A binder for this site had to cover greasy side chains while satisfying the charges around them. The target, a DUF4369 domain-containing protein from Bacteroidaceae, presented a helical face of methionine, valine, isoleucine and phenylalanine among lysines and arginines, with acidic strands and loops nearby. Nothing was assayed, so every structure and binding effect here was a model's prediction.

Target: MLKRIFFLFFSVAVLYSCGPSATSGGCTLKGHISLPEYDMAYLCDTGRHPIDSFTIVDGKFEFAVADSVSQPYALLLQLVDREDSLNRMDMPVMVENGEVRIALGEYIRITGTPLNDAVQHFFDGMQACKDRVMAQTDITVDEIRNAFSGFYREQILLNRDNALGSYIYREYFSRLLPSDREAVESQLNQEP

Starting binder: LEELIEEIKKKVGNVRISSSNPPYSRRSMKELILDAYLESLDNVKEIYIYTKGGKLKIVAIKK

Modelled complex:
């Protein structure tokens, strides 16, 4: 039984795939933030070393991230309130040919390229894991730890052949239980 | 809930909650404590929960 949801996904995928088929090359990032206290955007490597900056005006920021991308990779977008050094937020951005579009407000929305759609899926999955944990009144700390360790393992393995998987493994390594670390490392060191 | 707070304290040594106004966030206190717990699993030394712009925020300070 094919549903209208299938047609909607197909139409959206065609638009994103077909529209930029004559890719001029390179990665650009365009963002909007509806939180006026954030007045600087930084583009950082995954070690949080700044690469580029943009002074946010009217909630808008943009970067010419790369001229051409042969191998996709992760960077961090950092939003900063210069009047309060504790008030900052970081998020991953996957660098690949195309235009990355980010909307920040009550929610994070990132799209524009396939790997950044996968970033959004990772965010949605993490929220679903949180919601599931919070719905259980008798859940133990150990069960919470197991749930999130399993979630990160699943996401790493789902993305084992792309830059998002590498990012999740490095960024959330401390949240993996030892058994999940072993399982991930075994799979990543093996052929597919 | 109280179990999660005790686990956070074991890992980071300092937990400070500062709020001068009721939160306007859609996040419950449950979710904020869960987020703080997850942050405490990383390499952090302090966690702050405070109000900014009418919303509760969590800041984790890395070692």
């Amino acid at each position: 039984m094919l549903k209208r949801i299938f047609f909607l996904f197909f139409s959206v995928a065609v638009l994103y795939s077909c529209g930029p088929s004559a890719t001029s090359g390179g990665c650009t990032l365009k963002g909007h933030i509806s939180l006026p206290e954030y007045d600087m955007a930084y583009l950082c490597d995954t070690g949080r070393h700044p690469i580029d900056s943009f002074t946010i005006v009217d909630g808008k920021f943009e970067f010419a991230v790369a001229d051409s991308v042969s191998q996709p990779y992760a960077l961090l977008l950092q939003l900063v309130d210069r009047e309060d050094s504790l008030n900052r937020m970081d998020m991953p951005v996957m660098v690949e040919n195309g235009e990355v579009r980010i909307a920040l407000g009550e929610y994070i929305r990132i799209t524009g390229t396939p790997l950044n759609d996968a970033v959004q899926h990772f965010f949605d999955g993490m929220q679903a894991c949180k919601d599931r944990v919070m719905a259980q009144t008798d859940i133990t700390v150990d069960e919470i730890r197991n749930a999130f360790s399993g979630f990160y393992r699943e996401q790493i393995l789902l993305n084992r052949d792309n830059a998002l998987g590498s990012y999740i493994y490095r960024e959330y390594f401390s949240r993996l239980l030892p058994s999940d670390r072993e399982a991930v490392e075994s799979q990543l060191n093996q052929e597919p | 809930l109280e179990e999660l707070i005790e686990e956070i304290k074991k890992k980071v040594g300092n937990v400070r909650i500062s709020s001068s106004n009721p939160p306007y966030s859609r996040r419950s206190m449950k979710e904020l404590i869960l987020d703080a717990y997850l942050e405490s699993l990383d390499n952090v030394k302090e966690i702050y929960i405070y109000t900014k712009g009418g919303k509760l925020k969590i800041v984790a300070i890395k070692k």

The 63-residue minibinder laid its second helix across the target's Met134, Phe148 and Arg175. Its first helix reached target Val141 and Ile144, and its strands met the region around target Leu86. Each trial edited the working design, the best so far.

Trial 1 combined Lys30Glu and Val59Leu. Lys30, in the second helix, had packed against target Met134 and hydrogen-bonded to its backbone, while Val59, in the third strand, touched target Leu86. The edited binder was predicted to bind about as avidly as the working design, which stayed unchanged. Glu30 only grazed Met134, Leu59 kept its contact, and binder Arg27 and Lys62 gained salt bridges to target Asp131 and Glu171. Gains and losses may have cancelled.

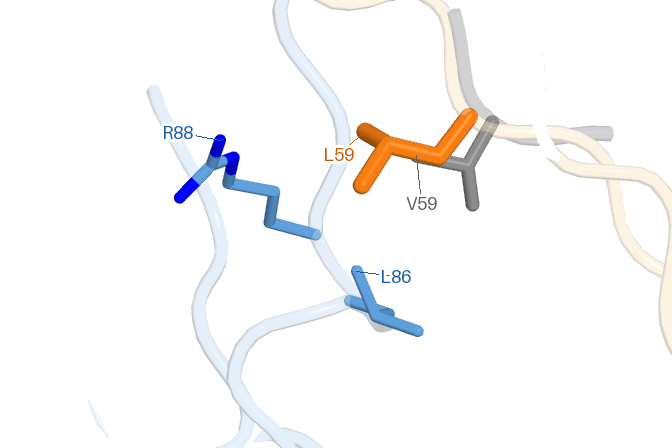
Val59Leu beside target Leu86 and Arg88, with the old side chain gray, the new one orange and target residues blue. Dashes in these pictures mark polar contacts in a single prediction; the text goes by what most predictions agree on, which may be fewer bonds.

Trial 2 made Tyr50Phe and Lys52Met in the second strand. Tyr50 had brushed target Asp84, Leu86 and Asn87, and Lys52 had formed salt bridges with target Asp81 and Asp84. The pair produced no net change in predicted binding and was not kept. The pose shifted, Phe50 made no steady contact, and Met52 lay against Asp84 and Asn87, suggesting that those salt bridges were replaceable.

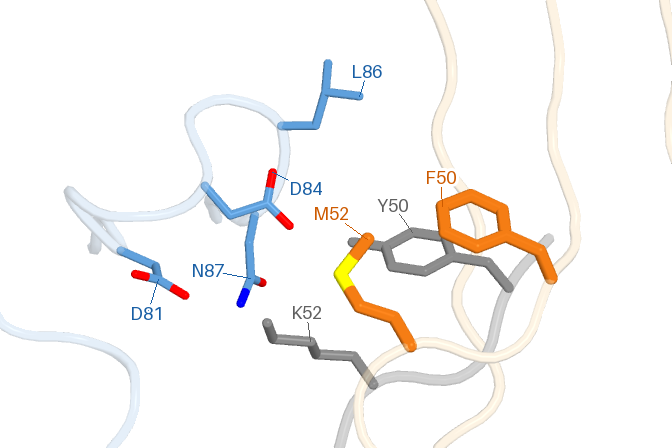
Lys52Met and Tyr50Phe with target Asp81, Asp84, Leu86 and Asn87.

Trial 3 made Lys30Phe alone, replacing the lysine that held target Met134 by packing and a backbone hydrogen bond. The predicted result was an improvement, and this became the working design. Phe30 packed against Met134, as did binder Arg27. The Arg27 and Lys62 salt bridges also appeared, but had brought no net gain in trial 1, so the likelier cause was an aromatic ring suiting methionine's nonpolar surface.

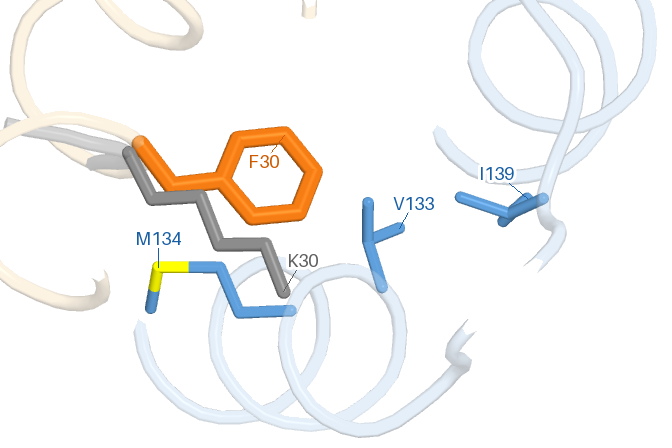
Lys30Phe with target Val133, Met134 and Ile139.

Trial 4 introduced Leu4Phe in the first helix and Tyr37Trp in the second. Both original residues had rested on target Val141 and Ile144. This binder was expected to bind less avidly and was set aside. Both new rings kept those contacts, and Trp37 also reached target Arg145. However, binder Lys11 came near that same positive charge, and binder Leu41 and Asp42 lost hydrogen bonds to target Ser174. The added bulk may have disturbed the fit, though neither edit could be singled out.

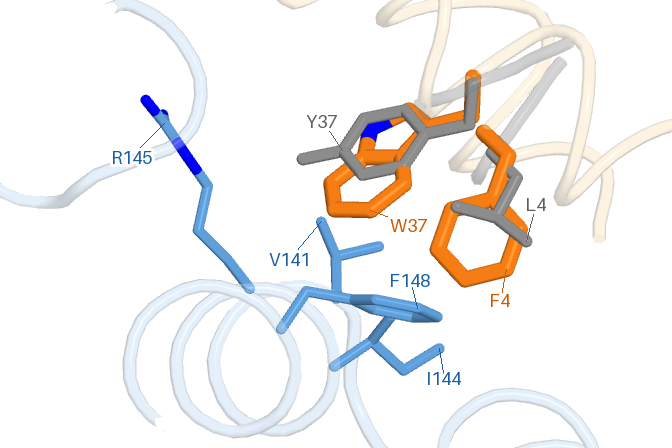
Tyr37Trp and Leu4Phe with target Val141, Ile144, Arg145 and Phe148.

Trial 5 paired Glu7Gln with Leu38Ala. Glu7, in the first helix, had touched target Val141. Leu38, in the second, had packed against target Phe148, with its backbone hydrogen-bonded to target Arg175. The edits produced a large loss in predicted binding and were dropped. No reliable pose emerged. Removing leucine's cover from Phe148 was a plausible cause, but it was not tested separately.

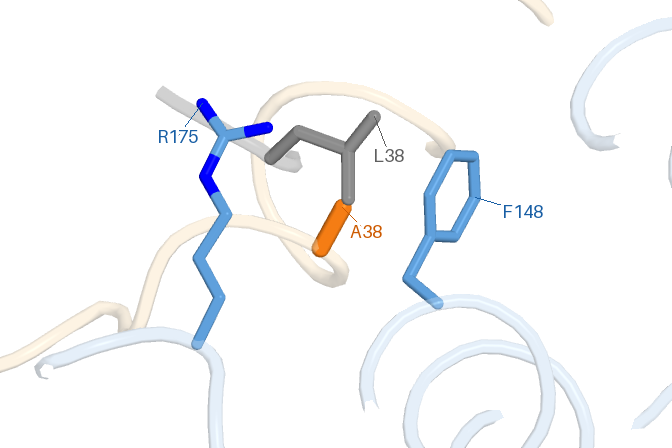
Leu38Ala with target Phe148 and Arg175.

Trial 6 made Leu41Thr and Lys57Tyr. Leu41, at the end of the second helix, had lain against target Arg145 and Arg175, while Lys57, in the third strand, hydrogen-bonded to target Tyr38. The prediction was a setback, and the working design stood. In a shifted pose, Thr41 hydrogen-bonded to target Glu171 and Tyr57 to target Glu37, while binder Leu34 left target Phe148. The new polar contacts apparently did not repay the lost packing.

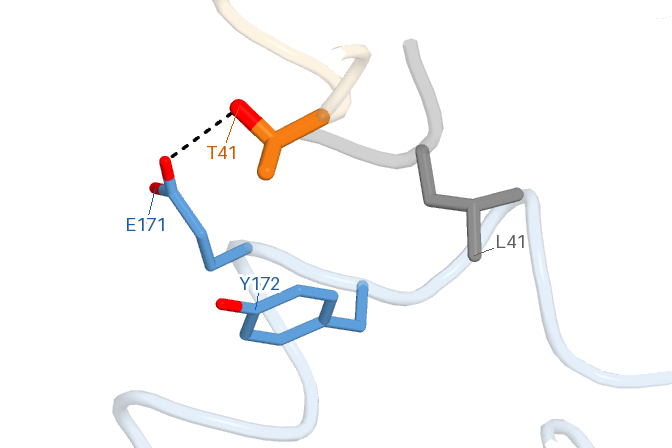
Leu41Thr with target Glu171 and Tyr172, the old binder laid onto the new pose.

Trial 7 made Leu41Ser by itself, again removing the leucine that lay on target Arg145 and Arg175. The binder was predicted to bind less avidly, so the leucine stayed. Like threonine, Ser41 hydrogen-bonded to target Glu171 in a shifted pose, and binder Arg27 lost its salt bridge to target Asp131. Leucine probably held the helix in place by covering the arginines' hydrocarbon stems, which a short polar side chain could not do.

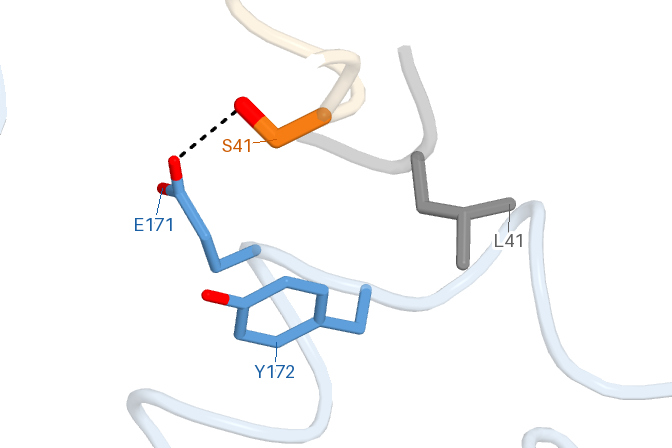
Leu41Ser with target Glu171 and Tyr172, the old binder laid onto the new pose.

Trial 8 combined Tyr37Leu and Ile61Ala. Tyr37 had covered target Val141 and Ile144, whereas Ile61, in the third strand, only skimmed target Leu86. Together the edits caused a large loss in predicted binding and were discarded. The complex could not be placed with confidence. Leucine may have failed to replace the broad ring, or alanine may have hollowed the binder's own core.

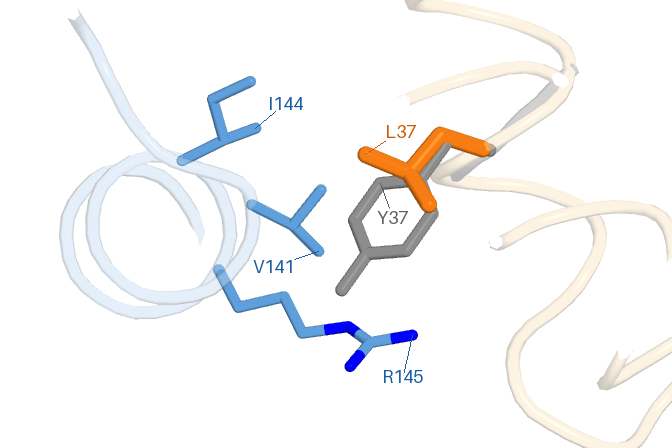
Tyr37Leu with target Val141, Ile144 and Arg145.

Trial 9 made Tyr48Phe, removing the hydroxyl from a second-strand residue that packed against target Leu86. The predicted change was neutral, and it was not carried forward. Phe48 made only slight contact with Leu86, and binder Lys62 lost both its salt bridge to target Glu171 and its unfavorable proximity to target Arg48. The hydroxyl seemed to matter little.

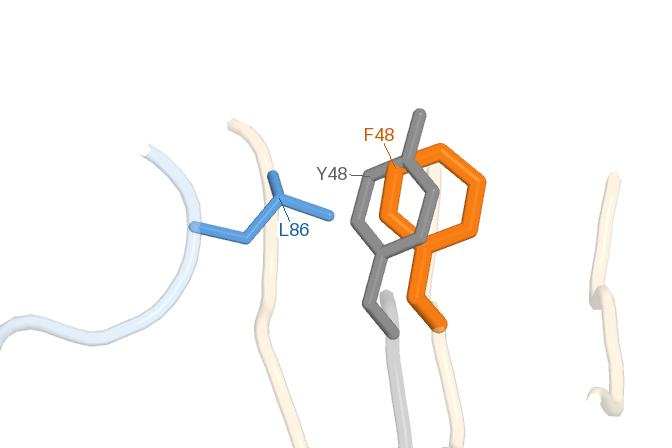
Tyr48Phe beside target Leu86.

Trial 10 introduced Leu1Met and Lys55Arg. Leu1, at the binder's terminus, had no steady target contact, and Lys55, in the third strand, had formed a salt bridge with target Glu106. This binder was expected to bind more avidly and became the working design. Met1 remained off the interface, while Arg55 traded the salt bridge for packing on target Leu35. Binder Glu31 gained packing on target Lys130 and lost a hydrogen bond to target Gln127. The extra packing may have helped, but neither edit was isolated.

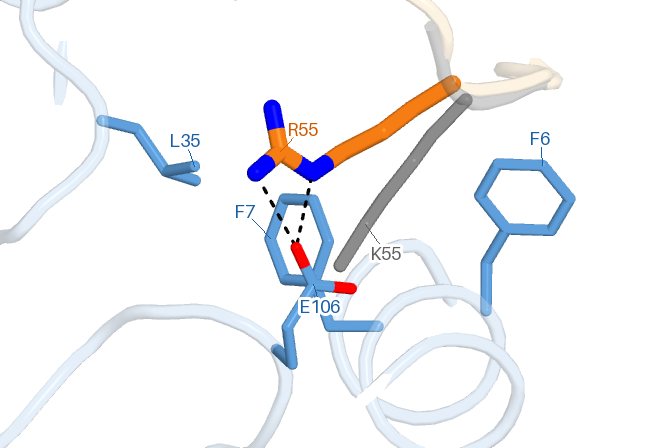
Lys55Arg with target Phe6, Phe7, Leu35 and Glu106.

Trial 11 made Lys57Phe and Ile58Thr in the third strand. Lys57 had hydrogen-bonded to target Tyr38, and Ile58 had no lasting target contact. The edits lowered predicted binding and were not kept. Phe57 only grazed target Tyr38 and Asn87, Thr58 stayed clear, and binder Arg27 lost its hold on target Asp131 and Met134. The missing hydrogen bond may have mattered, as may a polar threonine within the binder's fold.

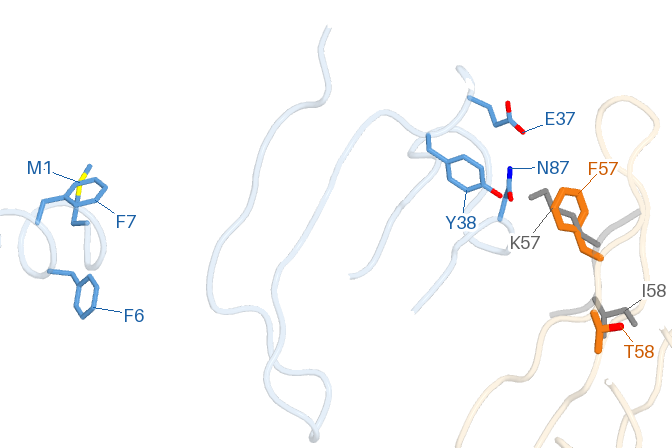
Lys57Phe and Ile58Thr with target residues including Glu37, Tyr38 and Asn87.

Trial 12 paired Ile5Leu with Glu39Asp. Ile5, in the first helix, had made no steady target contact, while Glu39, in the second, formed a salt bridge with target Arg175. The predicted outcome was a setback, and both edits were dropped. Leu5 stayed off the target and Asp39 kept the bridge, so the contacts did not explain the loss. Aspartate's poorer helix-forming tendency was one possibility.

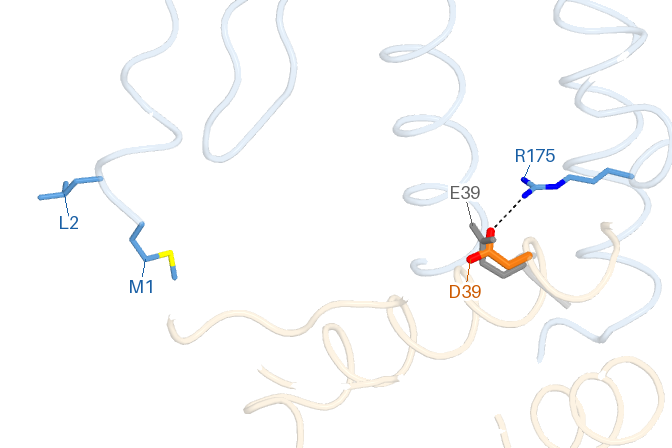
Glu39Asp with target Arg175, Met1 and Leu2.

Trial 13 made Leu4Ala, shortening a side chain that had packed against target Val141 and Ile144. The binder was predicted to bind less avidly, and Leu4 was retained. Ala4 scarcely reached Val141, and although binder Leu34 picked up Ile144, a methyl group was probably too small to cover this patch.

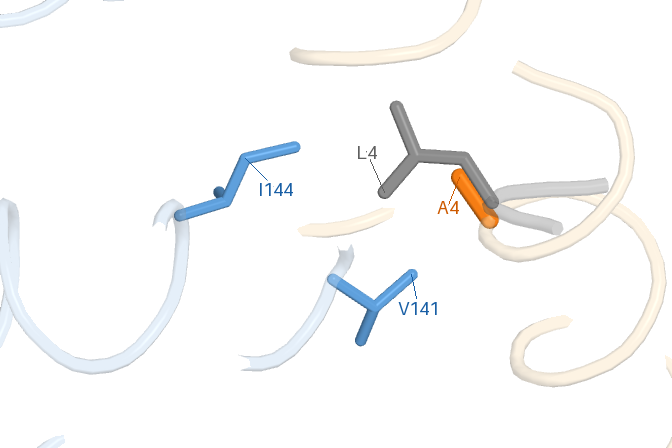
Leu4Ala with target Val141 and Ile144.

Trial 14 made Glu31Ser and Tyr50Ser. Glu31, in the second helix, had packed against target Lys130 and Met134 and paired with the lysine's charge. Tyr50 had by then hydrogen-bonded to the backbone of target Asn87. The pair produced a loss in predicted binding and was set aside. Ser31 still touched Met134 but offered Lys130 only a hydrogen bond, Ser50 lost steady contact, and binder Leu34 left Lys130. Either shortened side chain could have been responsible.

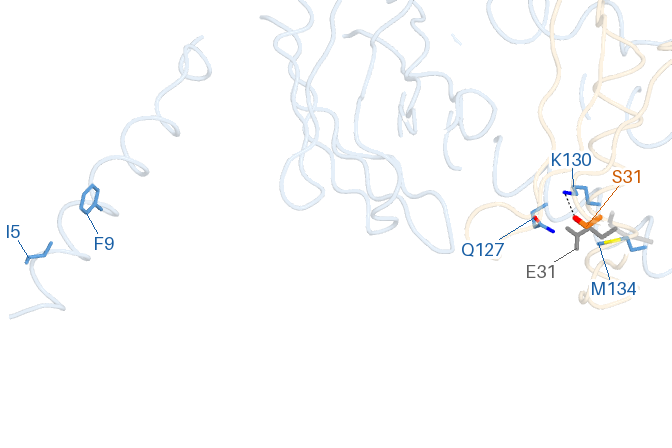
Glu31Ser with target residues including Gln127, Lys130 and Met134.

Trial 15 made Phe30Val, replacing a ring that had spanned target Val133 and Met134. The prediction was a setback, so Phe30 stayed. Val30 touched only Met134, and binder Arg27 lost its packing there. With the earlier variants, this suggested that the position needed size as well as nonpolar character, although valine's poor fit to helices may have contributed.

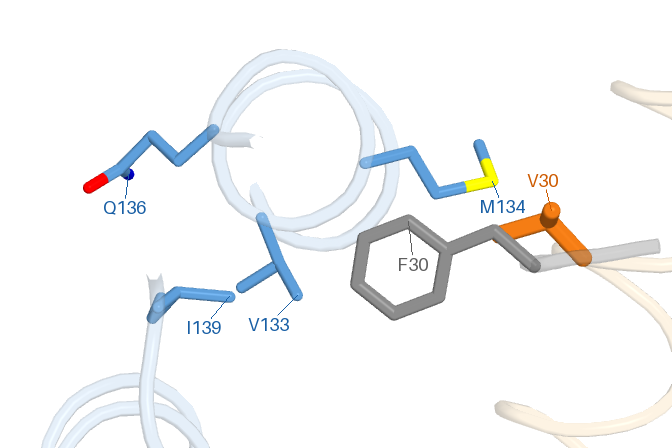
Phe30Val with target Val133, Met134, Gln136 and Ile139.

Trial 16 combined Gly13Pro, in a loop, with Ser28Ala, in the second helix. Neither original residue had steadily touched the target. The binder was expected to bind more avidly, and both edits were kept. The new residues also stayed off the interface, and the only added contact was binder Asp42 packing on target Arg175. That explained little, though proline may have stiffened the loop and alanine steadied the helix.

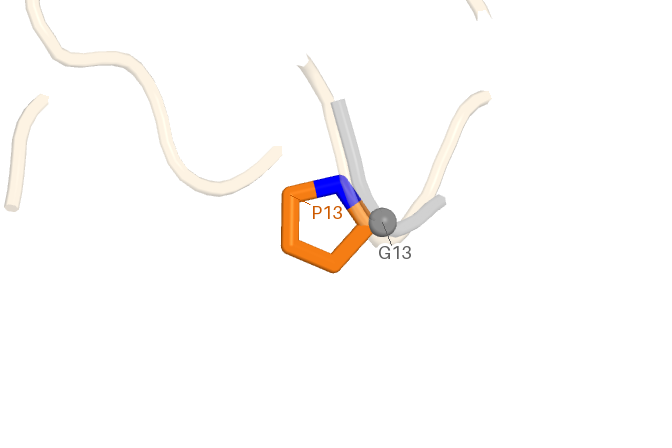
Gly13Pro, with no target residue close enough to be drawn.

That design was the best overall, carrying Leu1Met, Gly13Pro, Ser28Ala, Lys30Phe and Lys55Arg. It was predicted to bind far better than the start, through a confidently modelled interface.

Final binder: MEELIEEIKKKVPNVRISSSNPPYSRRAMFELILDAYLESLDNVKEIYIYTKGGRLKIVAIKK

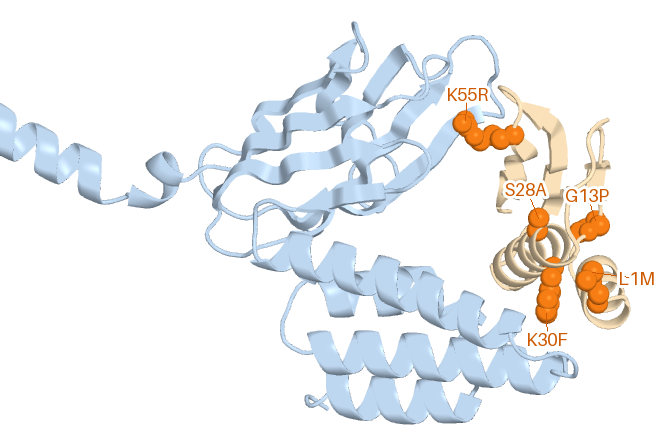
The whole final complex, with the target pale blue, the binder pale orange and side chains that differ from the start as orange spheres.

The predictions favored broad nonpolar cover of the target's helices. Single edits supported phenylalanine at binder position 30 against target Met134, leucine at 4 against target Val141 and Ile144, and leucine at 41 across target Arg145 and Arg175. Binder Tyr37 and Leu38 also looked important, on the evidence of paired edits, while binder Leu34 lay on target Phe148 and was never varied.

Around that core, the favored design matched charges, with binder Glu31 and Asp35 meeting target Lys130, binder Glu39 and Asp42 meeting target Arg175, and binder Arg27 meeting target Asp131. The strands tolerated some changes at 48, 50, 52 and 59, but both trials placing an aromatic residue at 57 lost predicted binding. Rigidifying the binder away from the interface may also have helped. The predictions argued against shrinking the nonpolar anchors, enlarging positions 4 and 37 together, or exchanging the packing at 41 for a hydrogen bond.